A helical minibinder against a zinc D-Ala-D-Ala carboxypeptidase

The target was a zinc D-Ala-D-Ala carboxypeptidase from Bacteroidales, possibly a single domain of it: MTPNFPLAELLRSPTAQFHSVSNLPGMDELNALMDLAVYLLQPLRNAAGCPVTVTSGYRSPQLNKIVNGAKNSQHMKGQAADCTAPCGADRLLDILQSLNIPFDQAILYRKRNFLHLSYNPSNNRRQIIIKK

The starting binder had 70 residues: QNVTKQDYEDFFIVLRLYRQLLKRLEKVEKKLASGKGKDEKKLKKEIAQIEKNIQVVLDEIAELFDYIFN

Predicted starting complex, target first:
């Protein structure tokens, strides 16, 4: 069983390593990653009963540019993670709603079967967006 | 989970170190960008070493955080 949502997983970026670019959060972003792990991702993993894998966590501004991320991406703020799981992204979203787990934005990508999740303690909108 | 007072103290120590290293990195980066440092190669080498030290401390932060809070 793989440990889910260690801070290291949110900080790890094979893409940054491949491009030899720095991916080091500032203090605000590190604190945001800790909040994301404790209040959103760990409760989700506990309830899912299966491995929830972070495929993209923190992105430095350099990394975000390389992956053509949005200019104001919450990944750059340490507030977002893209997740996959064997149980499916649809199921992860259902769990979030059923257990009232806090989130700012949840974007379900149906064809790619992953869930983009964000956590912002000053403004958790619980916004749901469904994409093909 | 047998998290002790010492574990929390260790965690805050490494967080403080991380903040200090980030501040030092910023200072050296500004010096390189200004051109006033004179030795671009020496400054780039210093930045690389600071970034390596930051990665070591960040790994420790993640390990302690996972132990304490997960």
């Amino acid at each position: 069983m793989t440990p889910n949502f260690p801070l290291a997983e949110l900080l790890r970026s094979p893409t940054a390593q491949f491009h030899s670019v720095s991916n080091l959060p500032g203090m605000d972003e590190l604190n945001a990653l800790m909040d994301l792990a404790v209040y959103l991702l760990q409760p989700l993993r506990n309830a899912a009963g299966c491995p929830v894998t972070v495929t993209s966590g923190y992105r430095s501004p350099q990394l975000n540019k390389i992956v053509n991320g949005a200019k104001n991406s919450q990944h750059m703020k340490g507030q977002a993670a893209d997740c996959t799981a064997p149980c499916g992204a649809d199921r992860l979203l259902d769990i979030l709603q059923s257990l009232n787990i806090p989130f700012d934005q949840a974007i379900l990508y149906r064809k790619r079967n992953f869930l983009h999740l964000s956590y912002n303690p000053s403004n958790n909108r619980r916004q749901i967006i469904i994409k093909k | 989970q047998n998290v002790t007072k010492q574990d929390y103290e260790d965690f805050f120590i490494v967080l403080r170190l991380y903040r200090q290293l980030l501040k030092r990195l910023e200072k050296v980066e500004k010096k390189l960008a200004s051109g006033k440092g004179k030795d671009e190669k020496k400054l780039k080498k210093e930045i690389a070493q600071i970034e390596k030290n930051i990665q070591v401390v960040l790994d420790e932060i993640a390990e302690l955080f996972d132990y304490i809070f997960n």

The site on the target was largely hydrophobic. Helices supplied Leu7, Ala8, Leu11, Met27, Leu30, Met34 and Val38, and a loop added Leu24, Pro25 and Gly26. The binder laid two helices across this surface. Every structure and outcome described here was computed, and none was measured. Each step applied mutations to the baseline, meaning the best binder up to that point.

The first step changed lysine 44 to arginine, at a position in the binder's second helix with no lasting target contact. By the model, binding was about as likely as before, and the baseline stood. Arginine kept the positive charge and also stayed clear of the target.

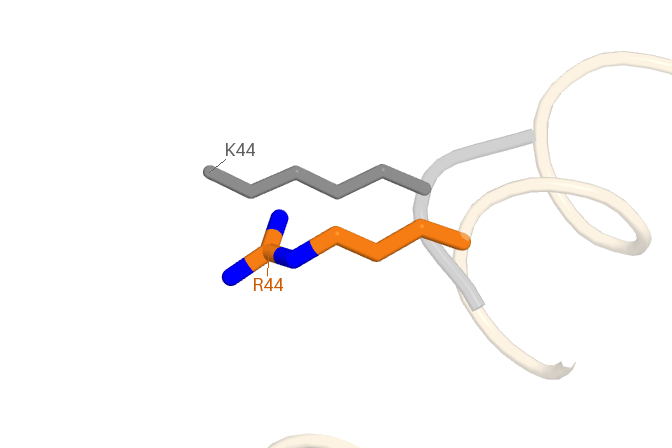
Lysine 44 to arginine, with the old side chain gray and the new one orange; target residues, blue in the close-ups, were too distant to draw here. Each close-up shows one of several predicted models, with close polar atoms joined by dashes; a bond that most other predictions lack is treated as absent in the text.

Alanine 62 to leucine enlarged a second-helix residue that sat against the target's Leu7 and Ala8. The model made this variant far less likely to bind, and it was dropped. Leu62 additionally reached target Leu11, and binder Leu15 met Met27, but the binder's Tyr18, Glu51 and Leu58 lost their packing on Met27, Leu24 and Leu30, respectively. The extra bulk probably shifted the binder out of its close fit.

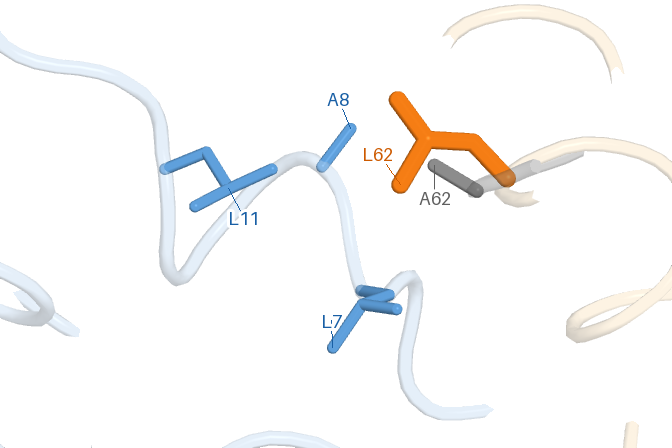
Alanine 62 to leucine, beside target Leu7, Ala8 and Leu11.

The next step combined lysine 42 to glutamate, isoleucine 54 to methionine and asparagine 70 to glutamine. In the second helix, Lys42 had no regular partner and Ile54 rested on target Leu24, while the terminal Asn70 grazed target Gln42. The result was far more likely to bind, by the model, and became the baseline. Glu42 stayed off the target, Met54 kept Leu24, and Gln70 brushed target Asn4. The binder's Gln55 now also lay against Leu24, and its Leu58 reached Pro25. Flexible methionine may have let the helix settle against the target loop, although no mutation was tested separately.

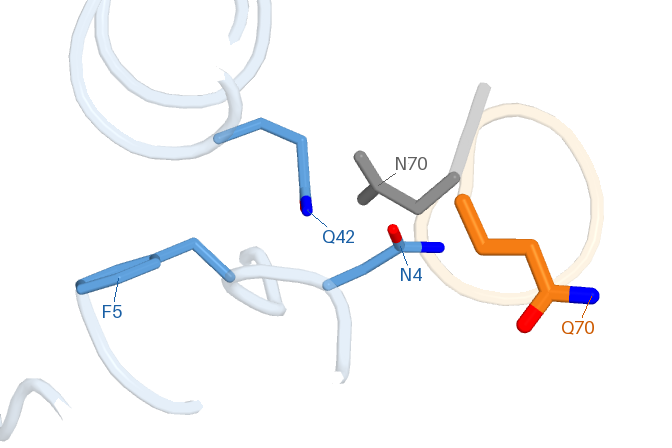
Asparagine 70 to glutamine, with target Asn4, Phe5 and Gln42.

Valine 14 to alanine trimmed a first-helix residue that did not engage the target. The modelled likelihood of binding hardly moved, and valine was retained. Ala14 found no partner either, so the missing methyl groups apparently mattered little to recognition.

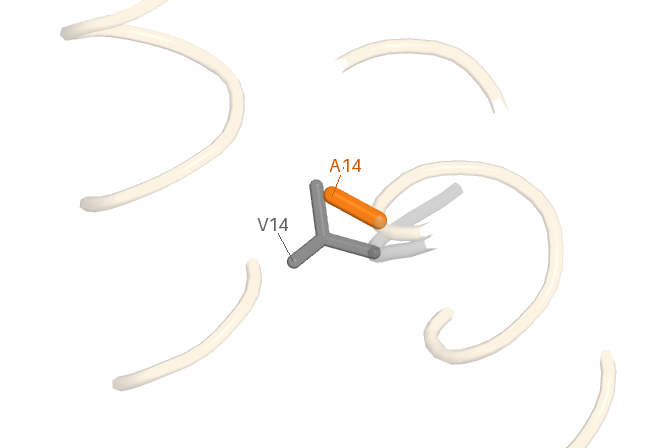
Valine 14 to alanine, with no target residue near enough to show.

In the loop between the binder's helices, lysine 36 to glutamate reversed a charge outside the interface. The model judged binding about equally likely, leaving the baseline in place. Glu36 likewise made no persistent contact with the target.

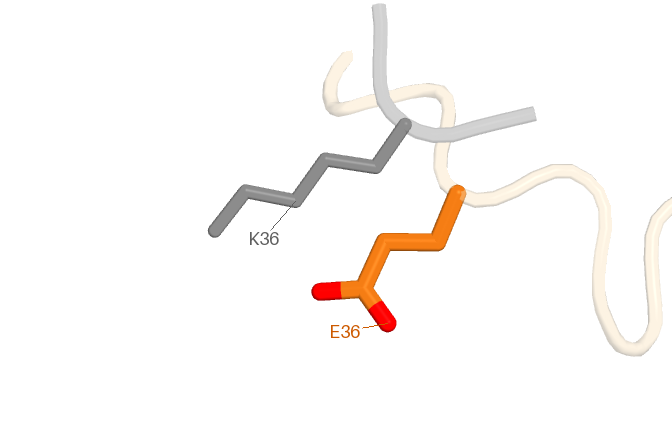
Lysine 36 to glutamate, with no target residue in range.

Tyrosine 18 to tryptophan, leucine 22 to phenylalanine and leucine 58 to arginine came together. On the first helix, Tyr18 had hydrogen-bonded to the backbone of target Pro25 and leaned on Met27 and Leu30, while Leu22 covered Gly26 and Met27. Leu58 had touched the target's Leu11, Pro25 and Leu30. Binding became far less likely, by the model, and the variant was discarded. It could not be placed reliably on the target. Loss of the tyrosine hydroxyl, crowding by larger rings and burial of a charge were all plausible causes.

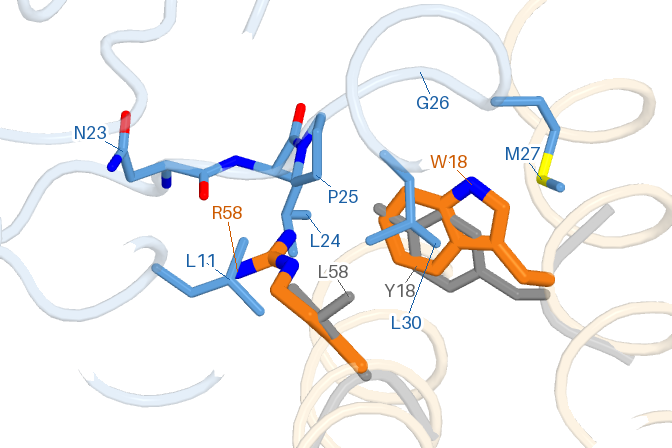
Tyrosine 18 to tryptophan and leucine 58 to arginine, overlaid on the baseline's pose near target Leu11, Pro25, Met27 and Leu30.

Another step joined phenylalanine 11 to leucine, leucine 15 to arginine and phenylalanine 65 to leucine. From the first helix, Phe11 had rested on target Met34, and Leu15 had skimmed Met27, Leu30 and Met34. From the second, Phe65 had spanned target Leu7, Met34 and Val38. This design was far less likely to bind in the model and was not kept. Leu11 lost hold of the target, Leu65 met target Met1 instead, and Arg15 lay on Met27 and hydrogen-bonded to target Asn31. The binder's Ala62 left Ala8, and its Asp66 traded backbone hydrogen bonds at target Leu7 and Ala8 for bonding to the Met1 backbone. Removing the aromatic rings probably unseated this end of the interface.

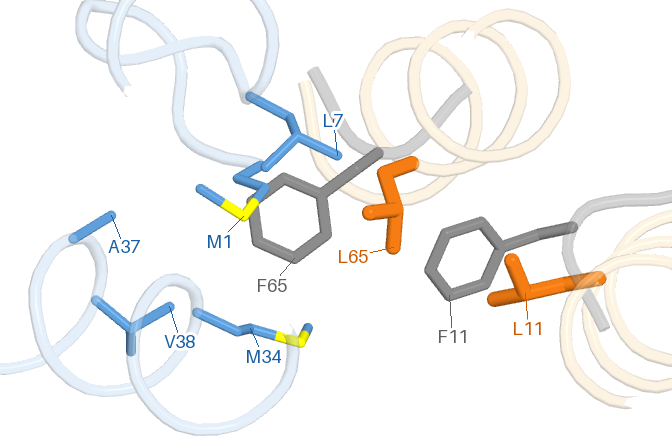
Phenylalanine 65 to leucine and phenylalanine 11 to leucine, with target Met1, Leu7, Met34 and Val38.

Leucine 22 to valine, alanine 62 to tryptophan and phenylalanine 65 to asparagine followed. The old residues had covered the target's Gly26 and Met27, its Leu7 and Ala8, and its patch around Met34, respectively. The model found binding far less likely, so the baseline held. No dependable bound arrangement emerged. A bulky ring in alanine's tight space, or smaller side chains over the nonpolar patches, could each have spoiled the fit.

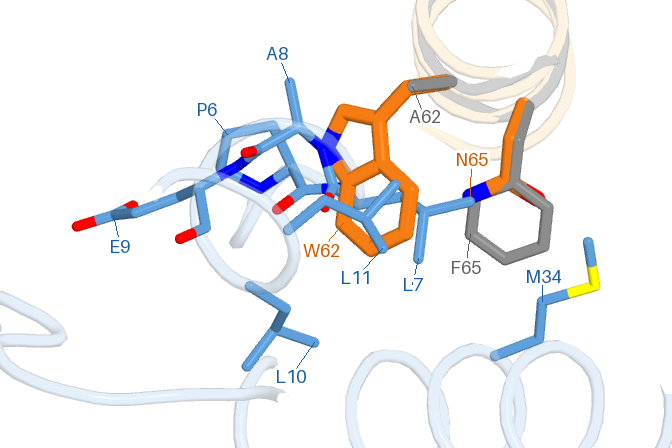
Alanine 62 to tryptophan and phenylalanine 65 to asparagine, superimposed on the baseline's pose by target Leu7, Ala8, Leu11 and Met34.

Phenylalanine 11 to tyrosine and leucine 15 to isoleucine, both near target Met34, were tried with glutamate 51 to valine, at a second-helix position touching target Leu24. The variant was less likely to bind, by the model, and was set aside. Each new residue kept its predecessor's partners, but binder Gln55 slipped off Leu24 and Asp66 lost its hydrogen bond to target Ala8. This suggested a small shift of the binder that could not be assigned to any one mutation.

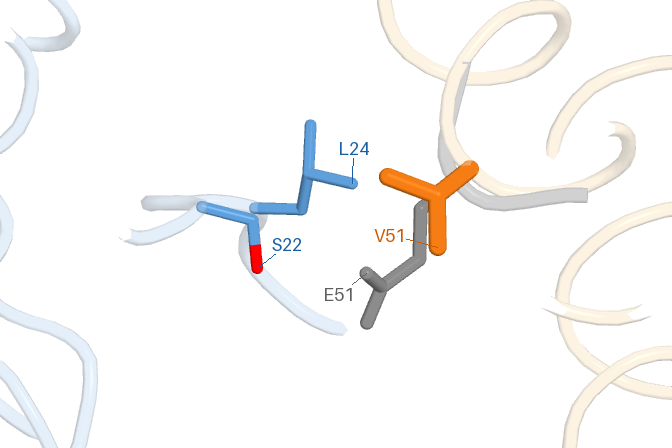
Glutamate 51 to valine, next to target Ser22 and Leu24.

Phenylalanine 65 to methionine, on its own, replaced the ring lying across target Leu7, Met34 and Val38. By the model, this made binding far less likely, and phenylalanine stayed. Met65 kept Leu7 and Met34 and reached target Met1, but missed Val38. The binder's Phe11 also lost Met34, Ala62 lost Ala8, and Asp66 lost its bond to the Leu7 backbone. Hydrophobicity alone seemed insufficient, and the broad, rigid ring probably held its neighbours in register.

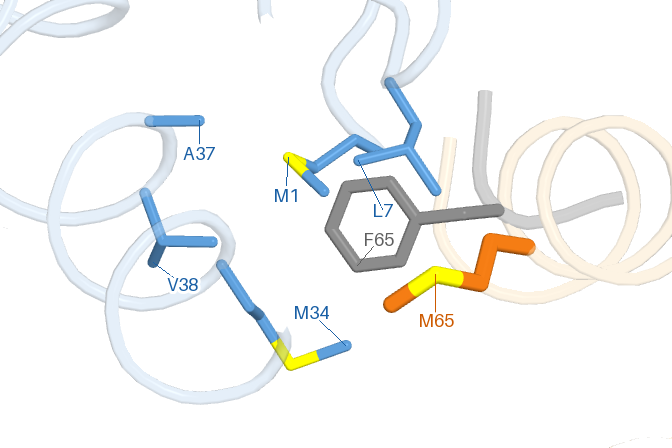
Phenylalanine 65 to methionine, among target Met1, Leu7, Met34 and Val38.

Isoleucine 61 to glutamine altered a second-helix residue that pressed on target Leu30. The mutant was far less likely to bind, according to the model, and was rejected. Its position on the target was uncertain. A polar amide would presumably have given up water there without finding a hydrogen-bond partner.

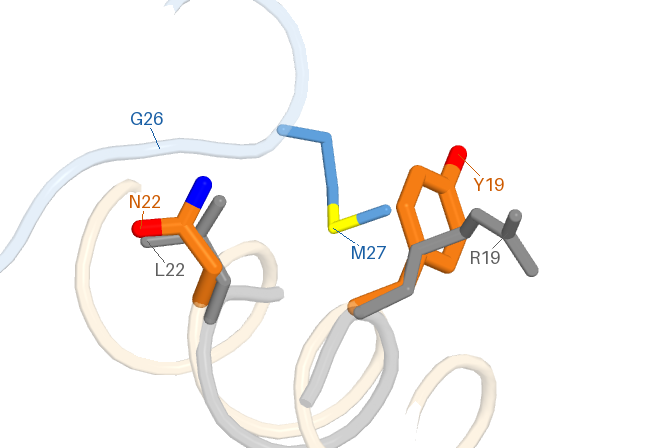
Leucine 22 to asparagine and arginine 19 to tyrosine, near target Gly26 and Met27.

That step on isoleucine 61 was preceded by one combining phenylalanine 11 to isoleucine, arginine 19 to tyrosine and leucine 22 to asparagine, all on the first helix. Phe11 had touched target Met34, Arg19 had touched Met27, and Leu22 had covered Gly26 and Met27. The model rated this variant far less likely to bind than the same baseline, and it was abandoned. No trustworthy complex was obtained. Losing the ring at 11 or making position 22 polar may have weakened the hydrophobic face, though the effects could not be separated.

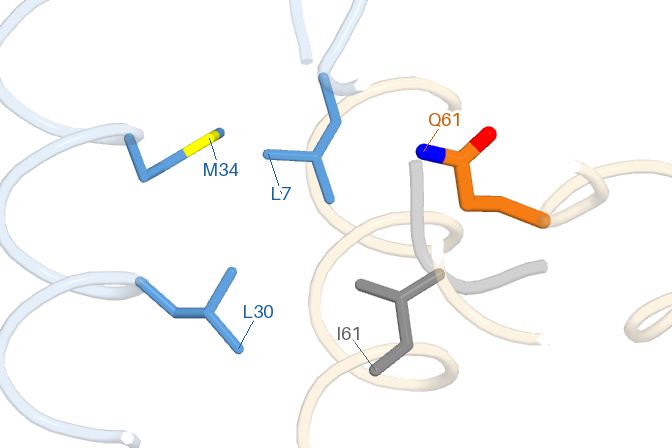
Isoleucine 61 to glutamine, with target Leu7, Leu30 and Met34.

Glutamine 70 to lysine changed the terminal residue that brushed target Asn4. Binding was about as likely as before in the model, and glutamine remained. Lys70 had no stable partner, which suggested that the terminal contact contributed little.

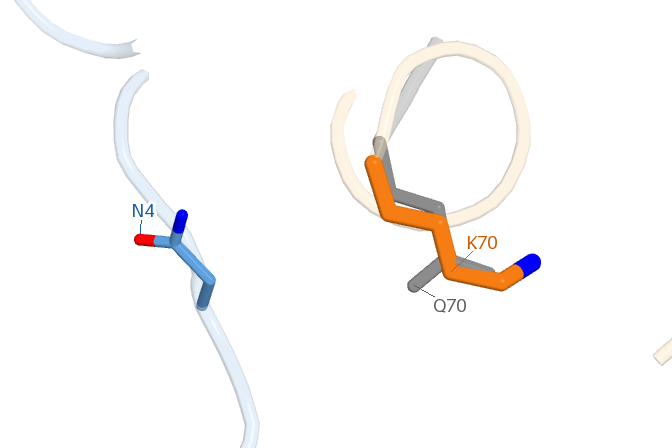
Glutamine 70 to lysine, near target Asn4.

Leucine 15 to arginine, arginine 19 to serine and glutamate 26 to alanine all fell on the first helix. Leu15 had skimmed target Met27, Leu30 and Met34, Arg19 had rested on Met27, and Glu26 had been free. The model saw no real change in the likelihood of binding, and none was adopted. Arg15 hydrogen-bonded to target Asn31 and Ser19 still touched Met27, while binder Gln55 lost Leu24 and Asp66 lost its bond to Ala8. Gains and losses may have cancelled.

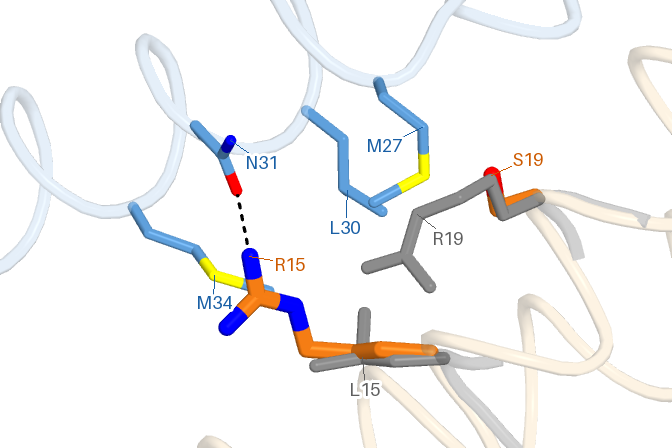
Leucine 15 to arginine and arginine 19 to serine, with target Met27, Leu30, Asn31 and Met34.

Leucine 17 to glutamate put a charge at a first-helix position with no sustained target contact. This design was more likely to bind, by the model, and became the baseline. Glu17 also stayed off the target, so contacts did not explain the gain. A charged side chain may simply have suited that part of the binder better.

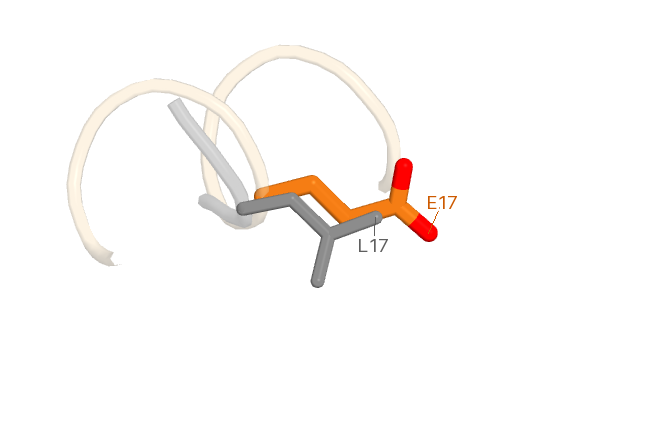
Leucine 17 to glutamate, with no target residue close enough to draw.

Leucine 15 to arginine was then made alone, replacing the light contact with target Met27, Leu30 and Met34. The modelled chance of binding stayed level, and leucine was kept. Arg15 again bonded to target Asn31, perhaps gaining little because water could satisfy the same groups.

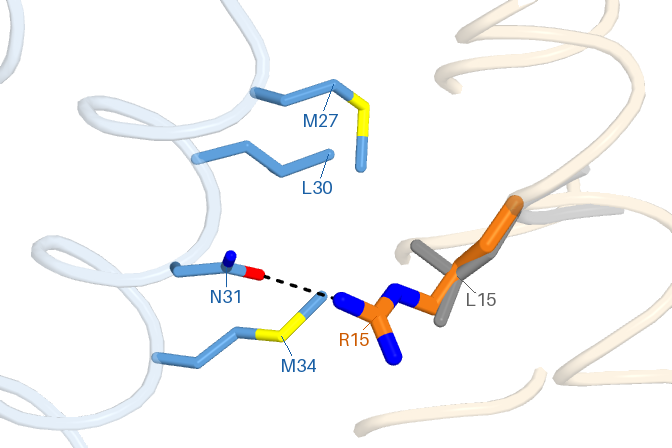
Leucine 15 to arginine, facing target Met27, Leu30, Asn31 and Met34.

Leucine 15 to arginine was also combined with arginine 19 to alanine and serine 34 to alanine. Leu15 and Arg19 had bordered target Met27, whereas Ser34, further along the first helix, had no target partner. The variant was about as likely to bind as the baseline, by the model, and did not replace it. Arg15 bonded to target Asn31 and Ala19 still touched Met27, suggesting that position 19 needed neither length nor charge in this setting.

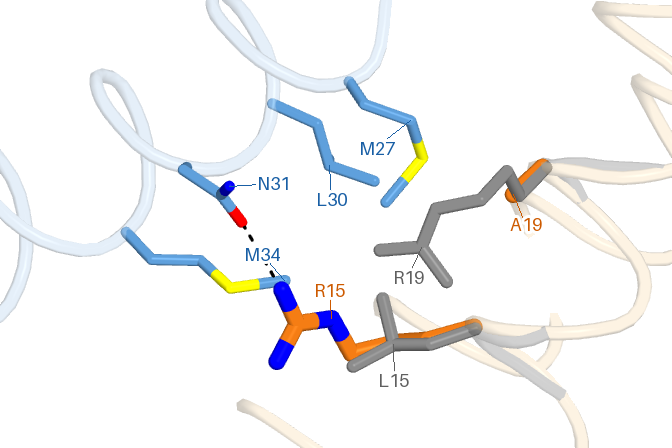
Leucine 15 to arginine and arginine 19 to alanine, beside target Met27, Leu30, Asn31 and Met34.

The best design carried leucine 17 to glutamate, lysine 42 to glutamate, isoleucine 54 to methionine and asparagine 70 to glutamine. By the model, it was far more likely to bind than the start, and its interface was predicted with confidence. Its sequence was: QNVTKQDYEDFFIVLREYRQLLKRLEKVEKKLASGKGKDEKELKKEIAQIEKNMQVVLDEIAELFDYIFQ

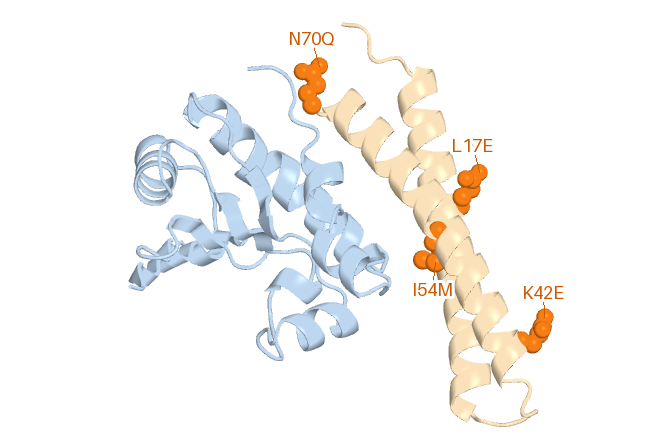
The final complex, with the target pale blue, the binder pale orange and the side chains that differ from the start as orange spheres.

The predictions favored a closely fitted hydrophobic face. On the binder's second helix, this meant aromatic Phe65 over target Leu7, Met34 and Val38, small Ala62 against Leu7 and Ala8, and nonpolar Ile61 on Leu30, each supported by a single mutation. Evidence from combined mutations also favored keeping the binder's Phe11 on Met34, Leu22 on Gly26 and Met27, Leu58 among Leu11, Pro25 and Leu30, and Met54 with Glu51 and Gln55 around Leu24. Hydrogen bonds ran to the target backbone, from Tyr18 to Pro25 and from Asp66 to Leu7 and Ala8. Binder positions 15, 19 and 70 tolerated some change. The predictions argued against added bulk at 62, loss of the ring at 65, and polar or charged side chains in the middle of the hydrophobic face.